# Replacements in a minibinder against a bacterial ArsR-type protein

The target is a bacterial HTH arsR-type domain-containing protein.

Target sequence: MLNHMVEHDSHSLDTIFHALGDTTRRQMLGELAVGERTVGELAEPFAMSLAAASKHIKVLEAAGLIRRDVRGRTHVCSLDPAPLMSAHQWLGIYRRFWTDRLDTLEALLRNPPPLPAESPSPAKKENDDDRHADR

Starting binder sequence: MSLEELKKEAEKIMKELFEEYLKAAESKSPYAYFIEEILMKQYERAERLKKEIEEKIKKEEAAQ

This is the structural model for those sequences.
Amino acid sequence: MLNHMVEHDSHSLDTIFHALGDTTRRQMLGELAVGERTVGELAEPFAMSLAAASKHIKVLEAAGLIRRDVRGRTHVCSLDPAPLMSAHQWLGIYRRFWTDRLDTLEALLRNPPPLPAESPSPAKKENDDDRHADR
Amino acid sequence: MSLEELKKEAEKIMKELFEEYLKAAESKSPYAYFIEEILMKQYERAERLKKEIEEKIKKEEAAQ
């Protein structure tokens, strides 16, 4: 990876991608994208103990992907999008390499150049119709 | 660029994508899951483009 576009953020990319590598944690982040949740509310849909859910939430919090806000005795989790933006940006550099090549190919297919890129192939291949095209 | 050259370019991209996918699948990197997903999506796109190029080649041959 070229590091020219990426500065170290306050959470390492390795930590962020580790946190994102689990399906349950990604689903938890999806819930928080719609709105804040208490720890209990975040655990409820995932058929797991509160202790198991808390471990996932701690991994997300350590990666900076969620924030906790204490409101009285209640801990409310919310999405912090900054590490997601860092992960997205890094993956985007890699994705763009392939996307650019495929965009170029598709553009040529949709809007072929007006010149001879299409003529020479069919004319030259077979019998070519210069002098030795006969059989 | 001819349709045959476009087809060869699509095939080259597909081969490169598959090779990178195998590298990611063998790796223990925390990035591997996300890299594999990107590569699979791009491979599917490249495959669709290649099939479209092949259909266009067939139509040009049939029109002769």

All structures and binding outcomes here are computed predictions, not measurements.

## E4R, I38R, E52D

Problem: Binder Glu4 has no steady contact, Ile38 packs against target Leu91, Tyr94 and Arg95, and Glu52 meets target Leu109 and Arg110. Is this design predicted to bind worse than its parent, the starting sequence?

Solution: Yes, far worse. No reliable complex emerges. Arginine at 38 may be ill-suited to a largely hydrophobic site.

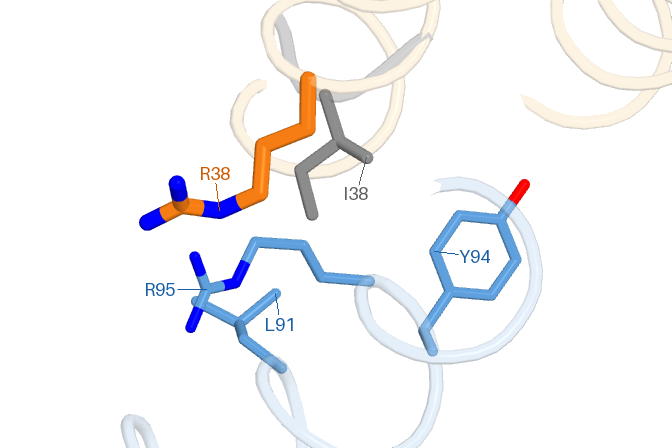
I38R (old side chain gray, new orange) beside target Leu91, Tyr94 and Arg95 (blue). Here and below, any dashes link polar atoms that lie close in one sampled model; a bond that most other predictions lack is treated as absent in the text.

## E26K, I35L, M40I

Problem: Only Ile35 steadily touches the target, at Trp90 and Tyr94. Do these replacements reduce predicted affinity?

Solution: No, it stays about level, and the parent sequence is kept. Leu35 retains target Tyr94, while Lys26 and Ile40 remain outside the interface.

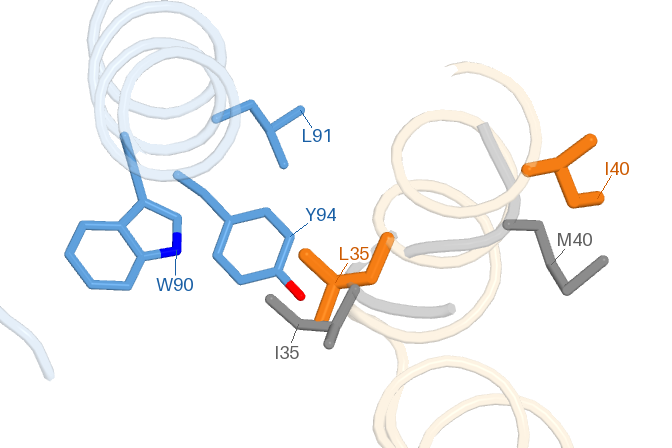
I35L and M40I with target Trp90, Leu91 and Tyr94.

## L17I, F34I, E52K

Problem: Leu17 touches target Trp98, Phe34 covers target Phe17, Leu20, Arg26 and Leu91, and Glu52 pairs with target Arg110. Do the replacements impair modelled binding?

Solution: Yes, it is impaired. Ile17 keeps its contact, but Ile34 reaches only target Phe17 and Leu91, and Lys52 loses the salt bridge. Either loss could contribute.

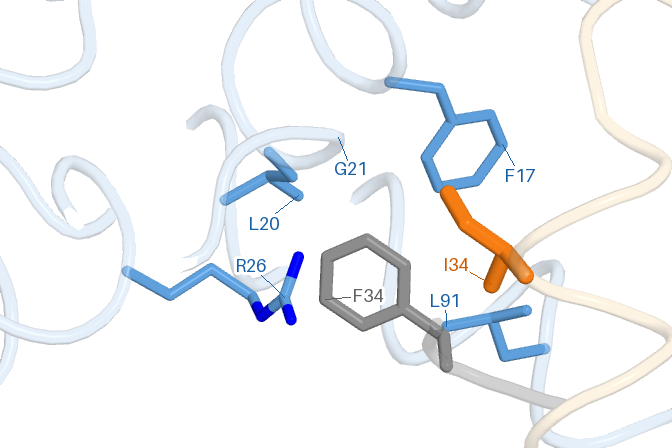
F34I with target Phe17, Leu20, Arg26 and Leu91.

## F34Y, Q42L, R45A

Problem: Phe34 occupies the target's Phe17 patch, Gln42 hydrogen-bonds to target Thr99, and Arg45 forms salt bridges with target Asp103 and Glu106. Is this design expected to bind worse?

Solution: Yes, much worse. Tyr34 hydrogen-bonds to the target's Leu20 backbone, but the polar bonds at 42 and 45 vanish, plausibly leaving the target's acidic pair uncompensated.

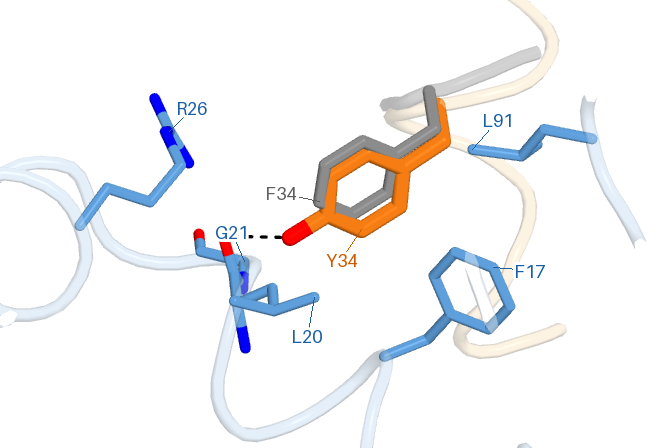
F34Y with target Phe17, Leu20, Arg26 and Leu91.

## L17P, Y31V, F34Y

Problem: Leu17 rests on target Trp98, Tyr31 contacts target Asp14, Phe17 and Trp90, and Phe34 shares target Phe17. Does predicted affinity fall?

Solution: Yes, sharply, with no dependable binding arrangement. Proline may disrupt the binder's first helix, though its effect is not isolated.

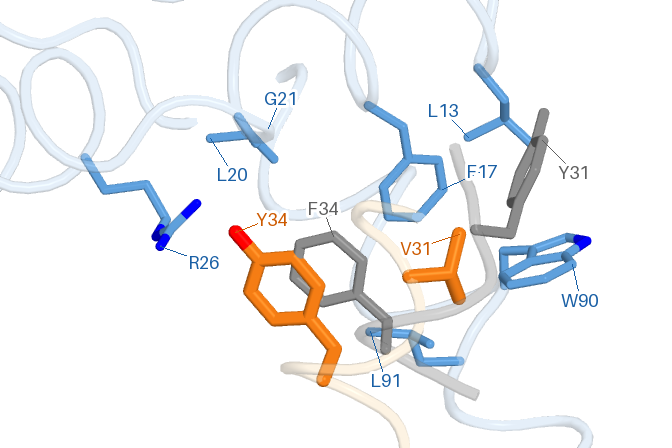
F34Y and Y31V with target Phe17, Leu20 and Trp90.

## S2E, Q42N, K56P

Problem: Ser2 has no steady partner, Gln42 contacts target Trp98, Thr99 and Leu102, and Lys56 hydrogen-bonds to the target's Leu109 backbone. Is computed binding impaired?

Solution: No, it is essentially intact, and the parent sequence stays. Asn42 keeps the packing, but both hydrogen bonds disappear, suggesting that they are dispensable.

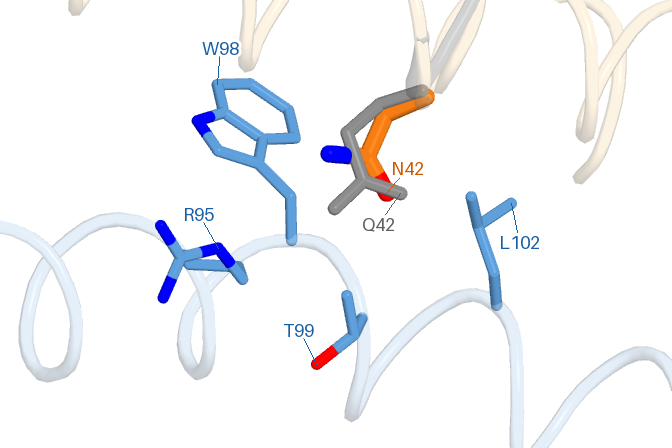
Q42N with target Trp98, Thr99 and Leu102.

## L6I, E20I, F34L

Problem: Leu6 packs against target Leu105, Leu108 and Leu109, Glu20 against target Trp98, and Phe34 against the target's Phe17 patch. Is weaker binding predicted?

Solution: Yes, far weaker, and the binder has no trustworthy placement. Leucine may fill the space at 34 less well than a flat ring.

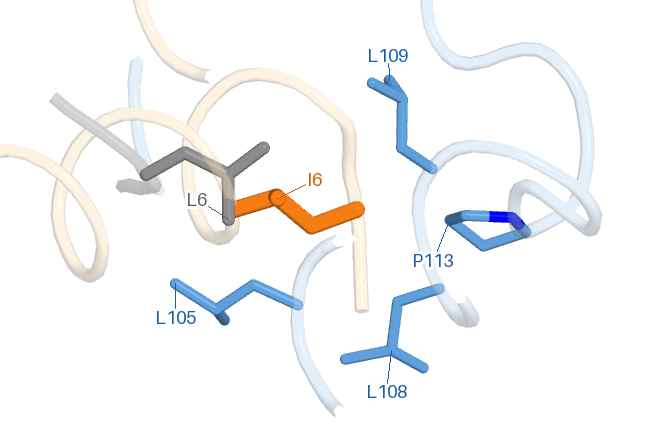
L6I with target Leu105, Leu108 and Leu109.

## E20L, Y31D, Q42V

Problem: Glu20 and Gln42 both touch target Trp98, while Tyr31 hydrogen-bonds to target Asp14. Do these replacements reduce expected affinity?

Solution: Yes, they reduce it. Leu20 and Val42 keep their packing, and Asp31 hydrogen-bonds to target Trp90 instead. A negative charge near target Asp14 may be unfavorable.

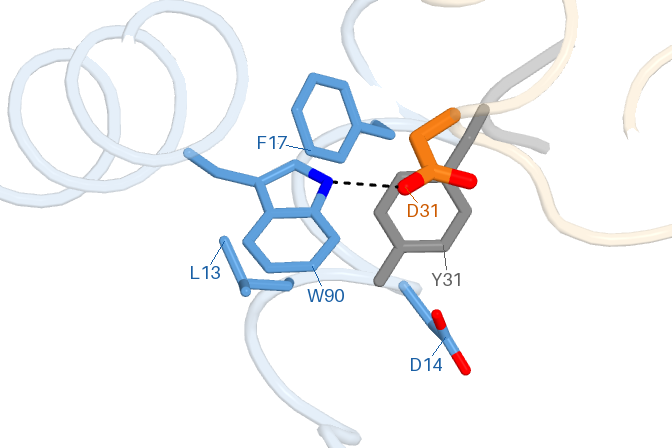
Y31D with target Asp14, Phe17 and Trp90.

## L6Q, Y31A, Y33P

Problem: Leu6 lies against target Leu105, Leu108 and Leu109, Tyr31 against target Asp14, Phe17 and Trp90, and Tyr33 against target Arg26. Is modelled binding impaired?

Solution: No, it improves, and this design becomes the parent sequence. Gln6 keeps target Leu105 and Leu108, Ala31 keeps both rings, and Pro33 leaves the interface. Binder Pro30 gains target Asp14, and Gln42 now bonds to the target's Arg95 backbone. A small residue at 31 may seat the binder better, but credit cannot be divided.

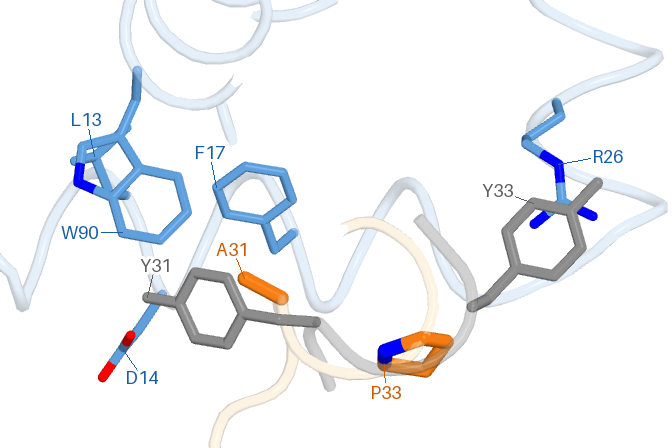
Y31A and Y33P with target Asp14, Phe17, Arg26 and Trp90.

## P30S, L49Q, K56M

Problem: Pro30 touches target Asp14, Phe17 and His18, Leu49 touches target Leu102 and Glu106, and Lys56 bonds to target Leu109. Is this design predicted to bind worse than the new parent sequence?

Solution: Yes, far worse. Ser30 retains only target Phe17, Gln49 adds a hydrogen bond to the target's Leu102 backbone, and Met56 grazes target Leu109. Losing proline's packing and rigidity may matter.

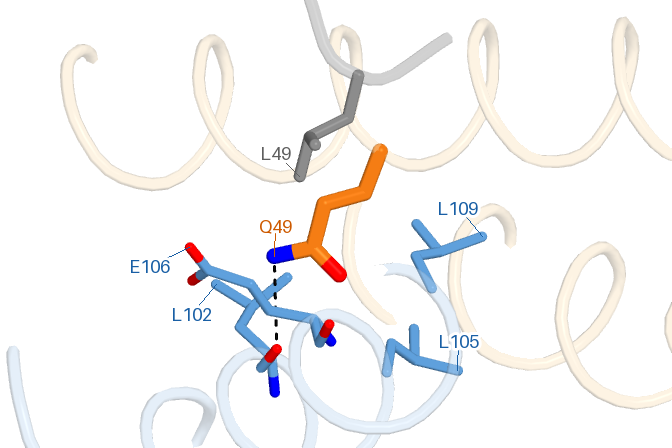
L49Q with target Leu102, Leu105, Glu106 and Leu109.

## E16M, F34W, Q42D

Problem: Glu16 pairs with target Arg101, Phe34 covers target Phe17, Leu20, Gly21 and Leu91, and Gln42 contacts target Arg95 and Trp98. Does computed affinity drop?

Solution: Yes, steeply. Met16 loses the salt bridge, Asp42 touches only target Leu102, and Trp34 reaches just target Phe17 and Leu91, perhaps being too bulky to fit.

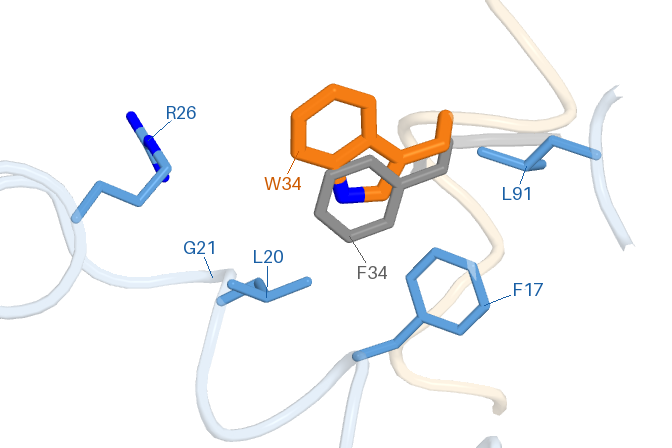
F34W with target Phe17, Leu20, Gly21 and Leu91.

## E20D, F34Y, L39D

Problem: Glu20 and Leu39 both contact target Trp98, and Phe34 sits against target Leu20 and Gly21. Do these replacements impair predicted binding?

Solution: Yes, they do. Both aspartates leave target Trp98 and hydrogen-bond to target Tyr94. Tyr34 bonds to the target's Leu20 backbone but loses Gly21, so its hydroxyl may disturb a snug fit.

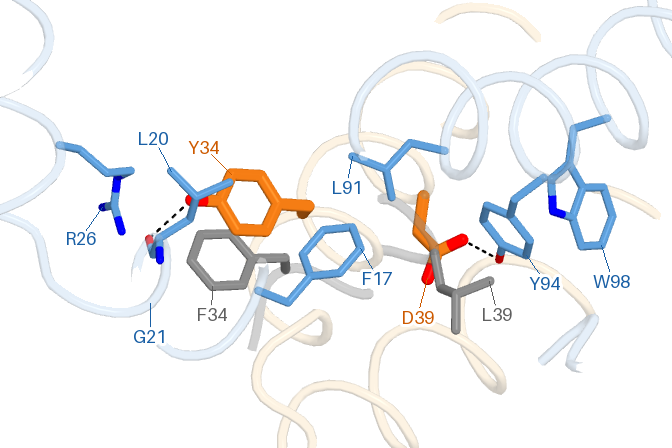
F34Y and L39D with target Phe17, Leu20, Tyr94 and Trp98.

## E20A, Q42A, E55R

Problem: Glu20 touches target Met1, Leu2 and Trp98, Gln42 touches target Arg95 and Trp98, and Glu55 has no steady partner. Is this design expected to bind worse?

Solution: Yes, worse. Arg55 makes no lasting contact, and both alanines only brush the target, probably being too short to cover its Trp98.

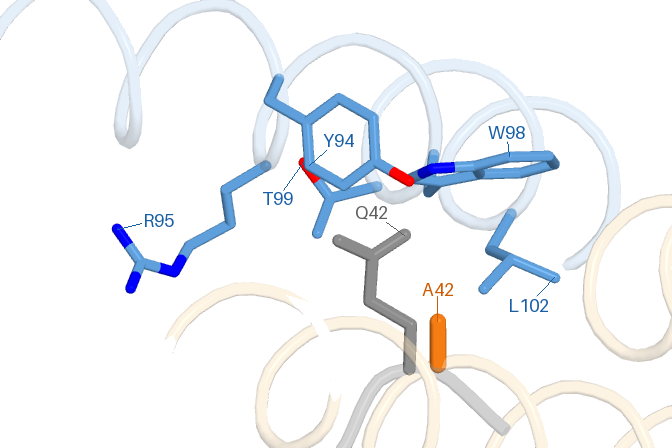
Q42A with target Arg95, Trp98 and Leu102.

## F34V, L39R, L49H

Problem: Phe34, Leu39 and Leu49 pack against target Phe17, Trp98 and Leu102, respectively. Do the replacements reduce modelled affinity?

Solution: Yes, greatly, and no convincing complex forms. Shrinking one hydrophobic contact and making two others polar may remove too much packing.

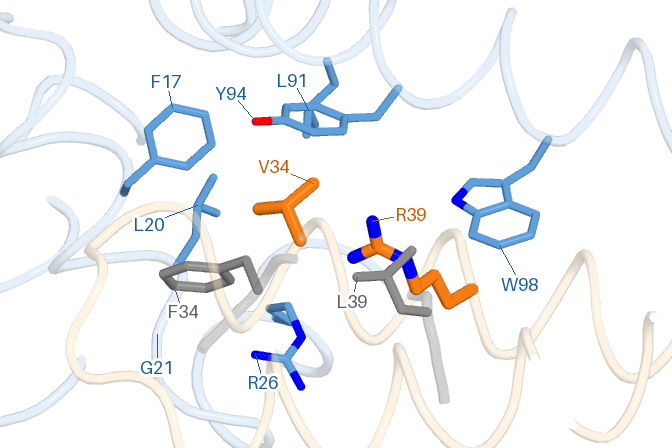
F34V and L39R with target Phe17, Leu91, Tyr94 and Trp98.

## Q6L, A31Y, I35L

Problem: Gln6 touches target Leu105 and Leu108, Ala31 target Phe17 and Trp90, and Ile35 target Trp90 and Tyr94. Is predicted binding impaired?

Solution: Yes, it suffers. Leu6 regains target Leu109, Tyr31 keeps both rings, and Leu35 loses target Trp90. The contacts offer no clear explanation, but since I35L appeared tolerable earlier, Gln6, Ala31 or both probably help.

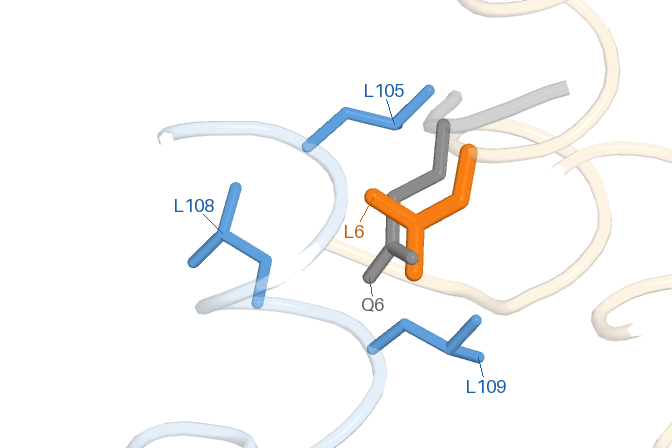
Q6L with target Leu105, Leu108 and Leu109.

## E20D, I38M, R45L

Problem: Glu20 contacts target Trp98, Ile38 contacts target Leu91 and Arg95, and Arg45 pairs with target Asp103 and Glu106. Is weaker binding expected?

Solution: Yes, far weaker, without a reliable complex. Leucine cannot form Arg45's salt bridges, a plausible contributor.

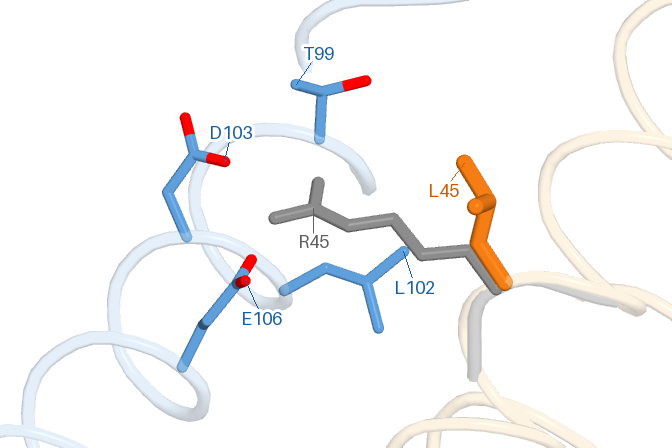
R45L, laid onto the parent's pose, with target Leu102, Asp103 and Glu106.

## Q6E, P30S, I35E

Problem: Gln6 meets target Leu105 and Leu108, Pro30 target Asp14, Phe17 and His18, and Ile35 target Trp90 and Tyr94. Does predicted affinity decrease?

Solution: Yes, substantially. Glu6 keeps only target Leu105, and Ser30 only target Phe17. Glu35 hydrogen-bonds to target Trp90, but a charge in this hydrophobic patch is probably costly.

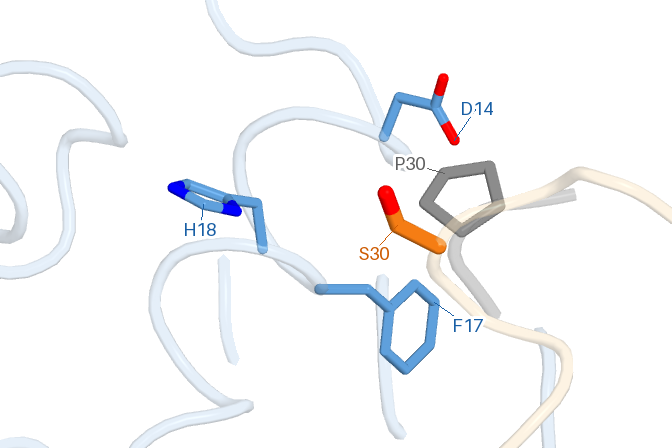
P30S, with the old binder laid onto the new pose, beside target Asp14, Phe17 and His18.

## A24H, I35L, L39D

Problem: Ala24 has no steady contact, Ile35 packs against target Trp90 and Tyr94, and Leu39 against target Trp98. Do these replacements impair computed binding?

Solution: No, they improve it, and all three are carried forward. His24 packs against target Tyr94, Asp39 hydrogen-bonds to it, and Leu35 spans target Trp90, Leu91 and Tyr94. Surrounding that tyrosine may explain the gain. I35L and L39D each appeared in weaker designs, so context seems important.

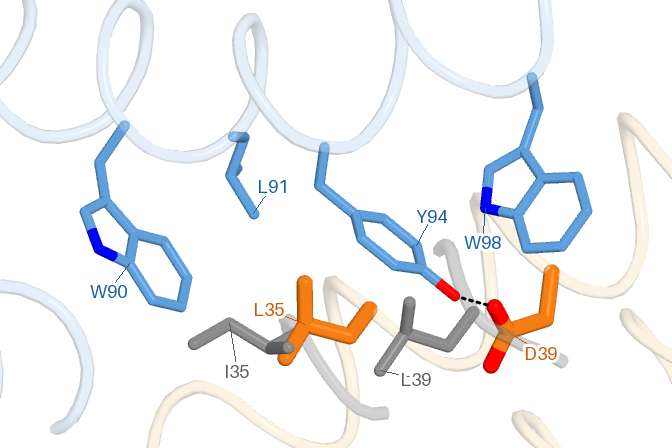
I35L and L39D with target Trp90, Leu91, Tyr94 and Trp98.

## The resulting binder and what the target wants

The best design carries L6Q, A24H, Y31A, Y33P, I35L and L39D. It is predicted to bind far better than the starting sequence, with a confidently modelled interface.

Final binder sequence: MSLEEQKKEAEKIMKELFEEYLKHAESKSPAAPFLEEIDMKQYERAERLKKEIEEKIKKEEAAQ

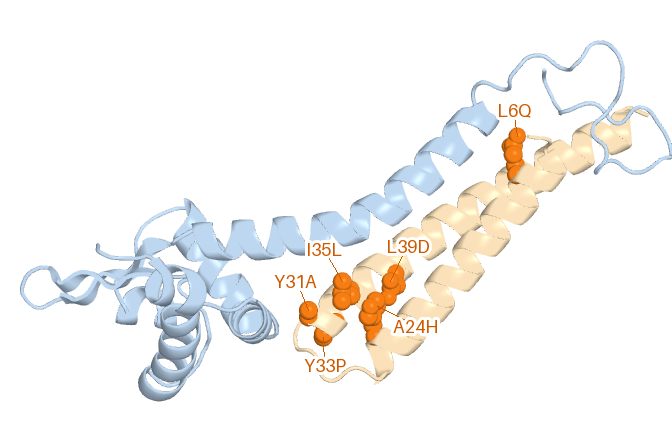
The final complex, with the target pale blue, the binder pale orange and the changed side chains as orange spheres.

The predictions favor close nonpolar packing around target Phe17, Trp90 and Leu91, supplied by binder Pro30, a small residue at 31, Phe34, and aliphatic side chains at 35 and 38. Target Tyr94 accepts a ring from binder position 24 together with a hydrogen bond from 39.

Further along, binder Ile13, Leu17, Leu49 and Ile53 cover the target's Trp98, Leu102 and Leu109, while glutamine or asparagine suits position 42. The favored designs also match charges: binder Arg45 faces target Asp103 and Glu106, binder Glu9 and Glu16 face target Arg101, and binder Glu52 faces target Arg110.

The predictions argue against replacing binder Pro30, Phe34 or Arg45, placing charge at 31, 35 or 38, or putting proline in the middle of the first helix. Because replacements always came in threes, these preferences are inferences from combinations.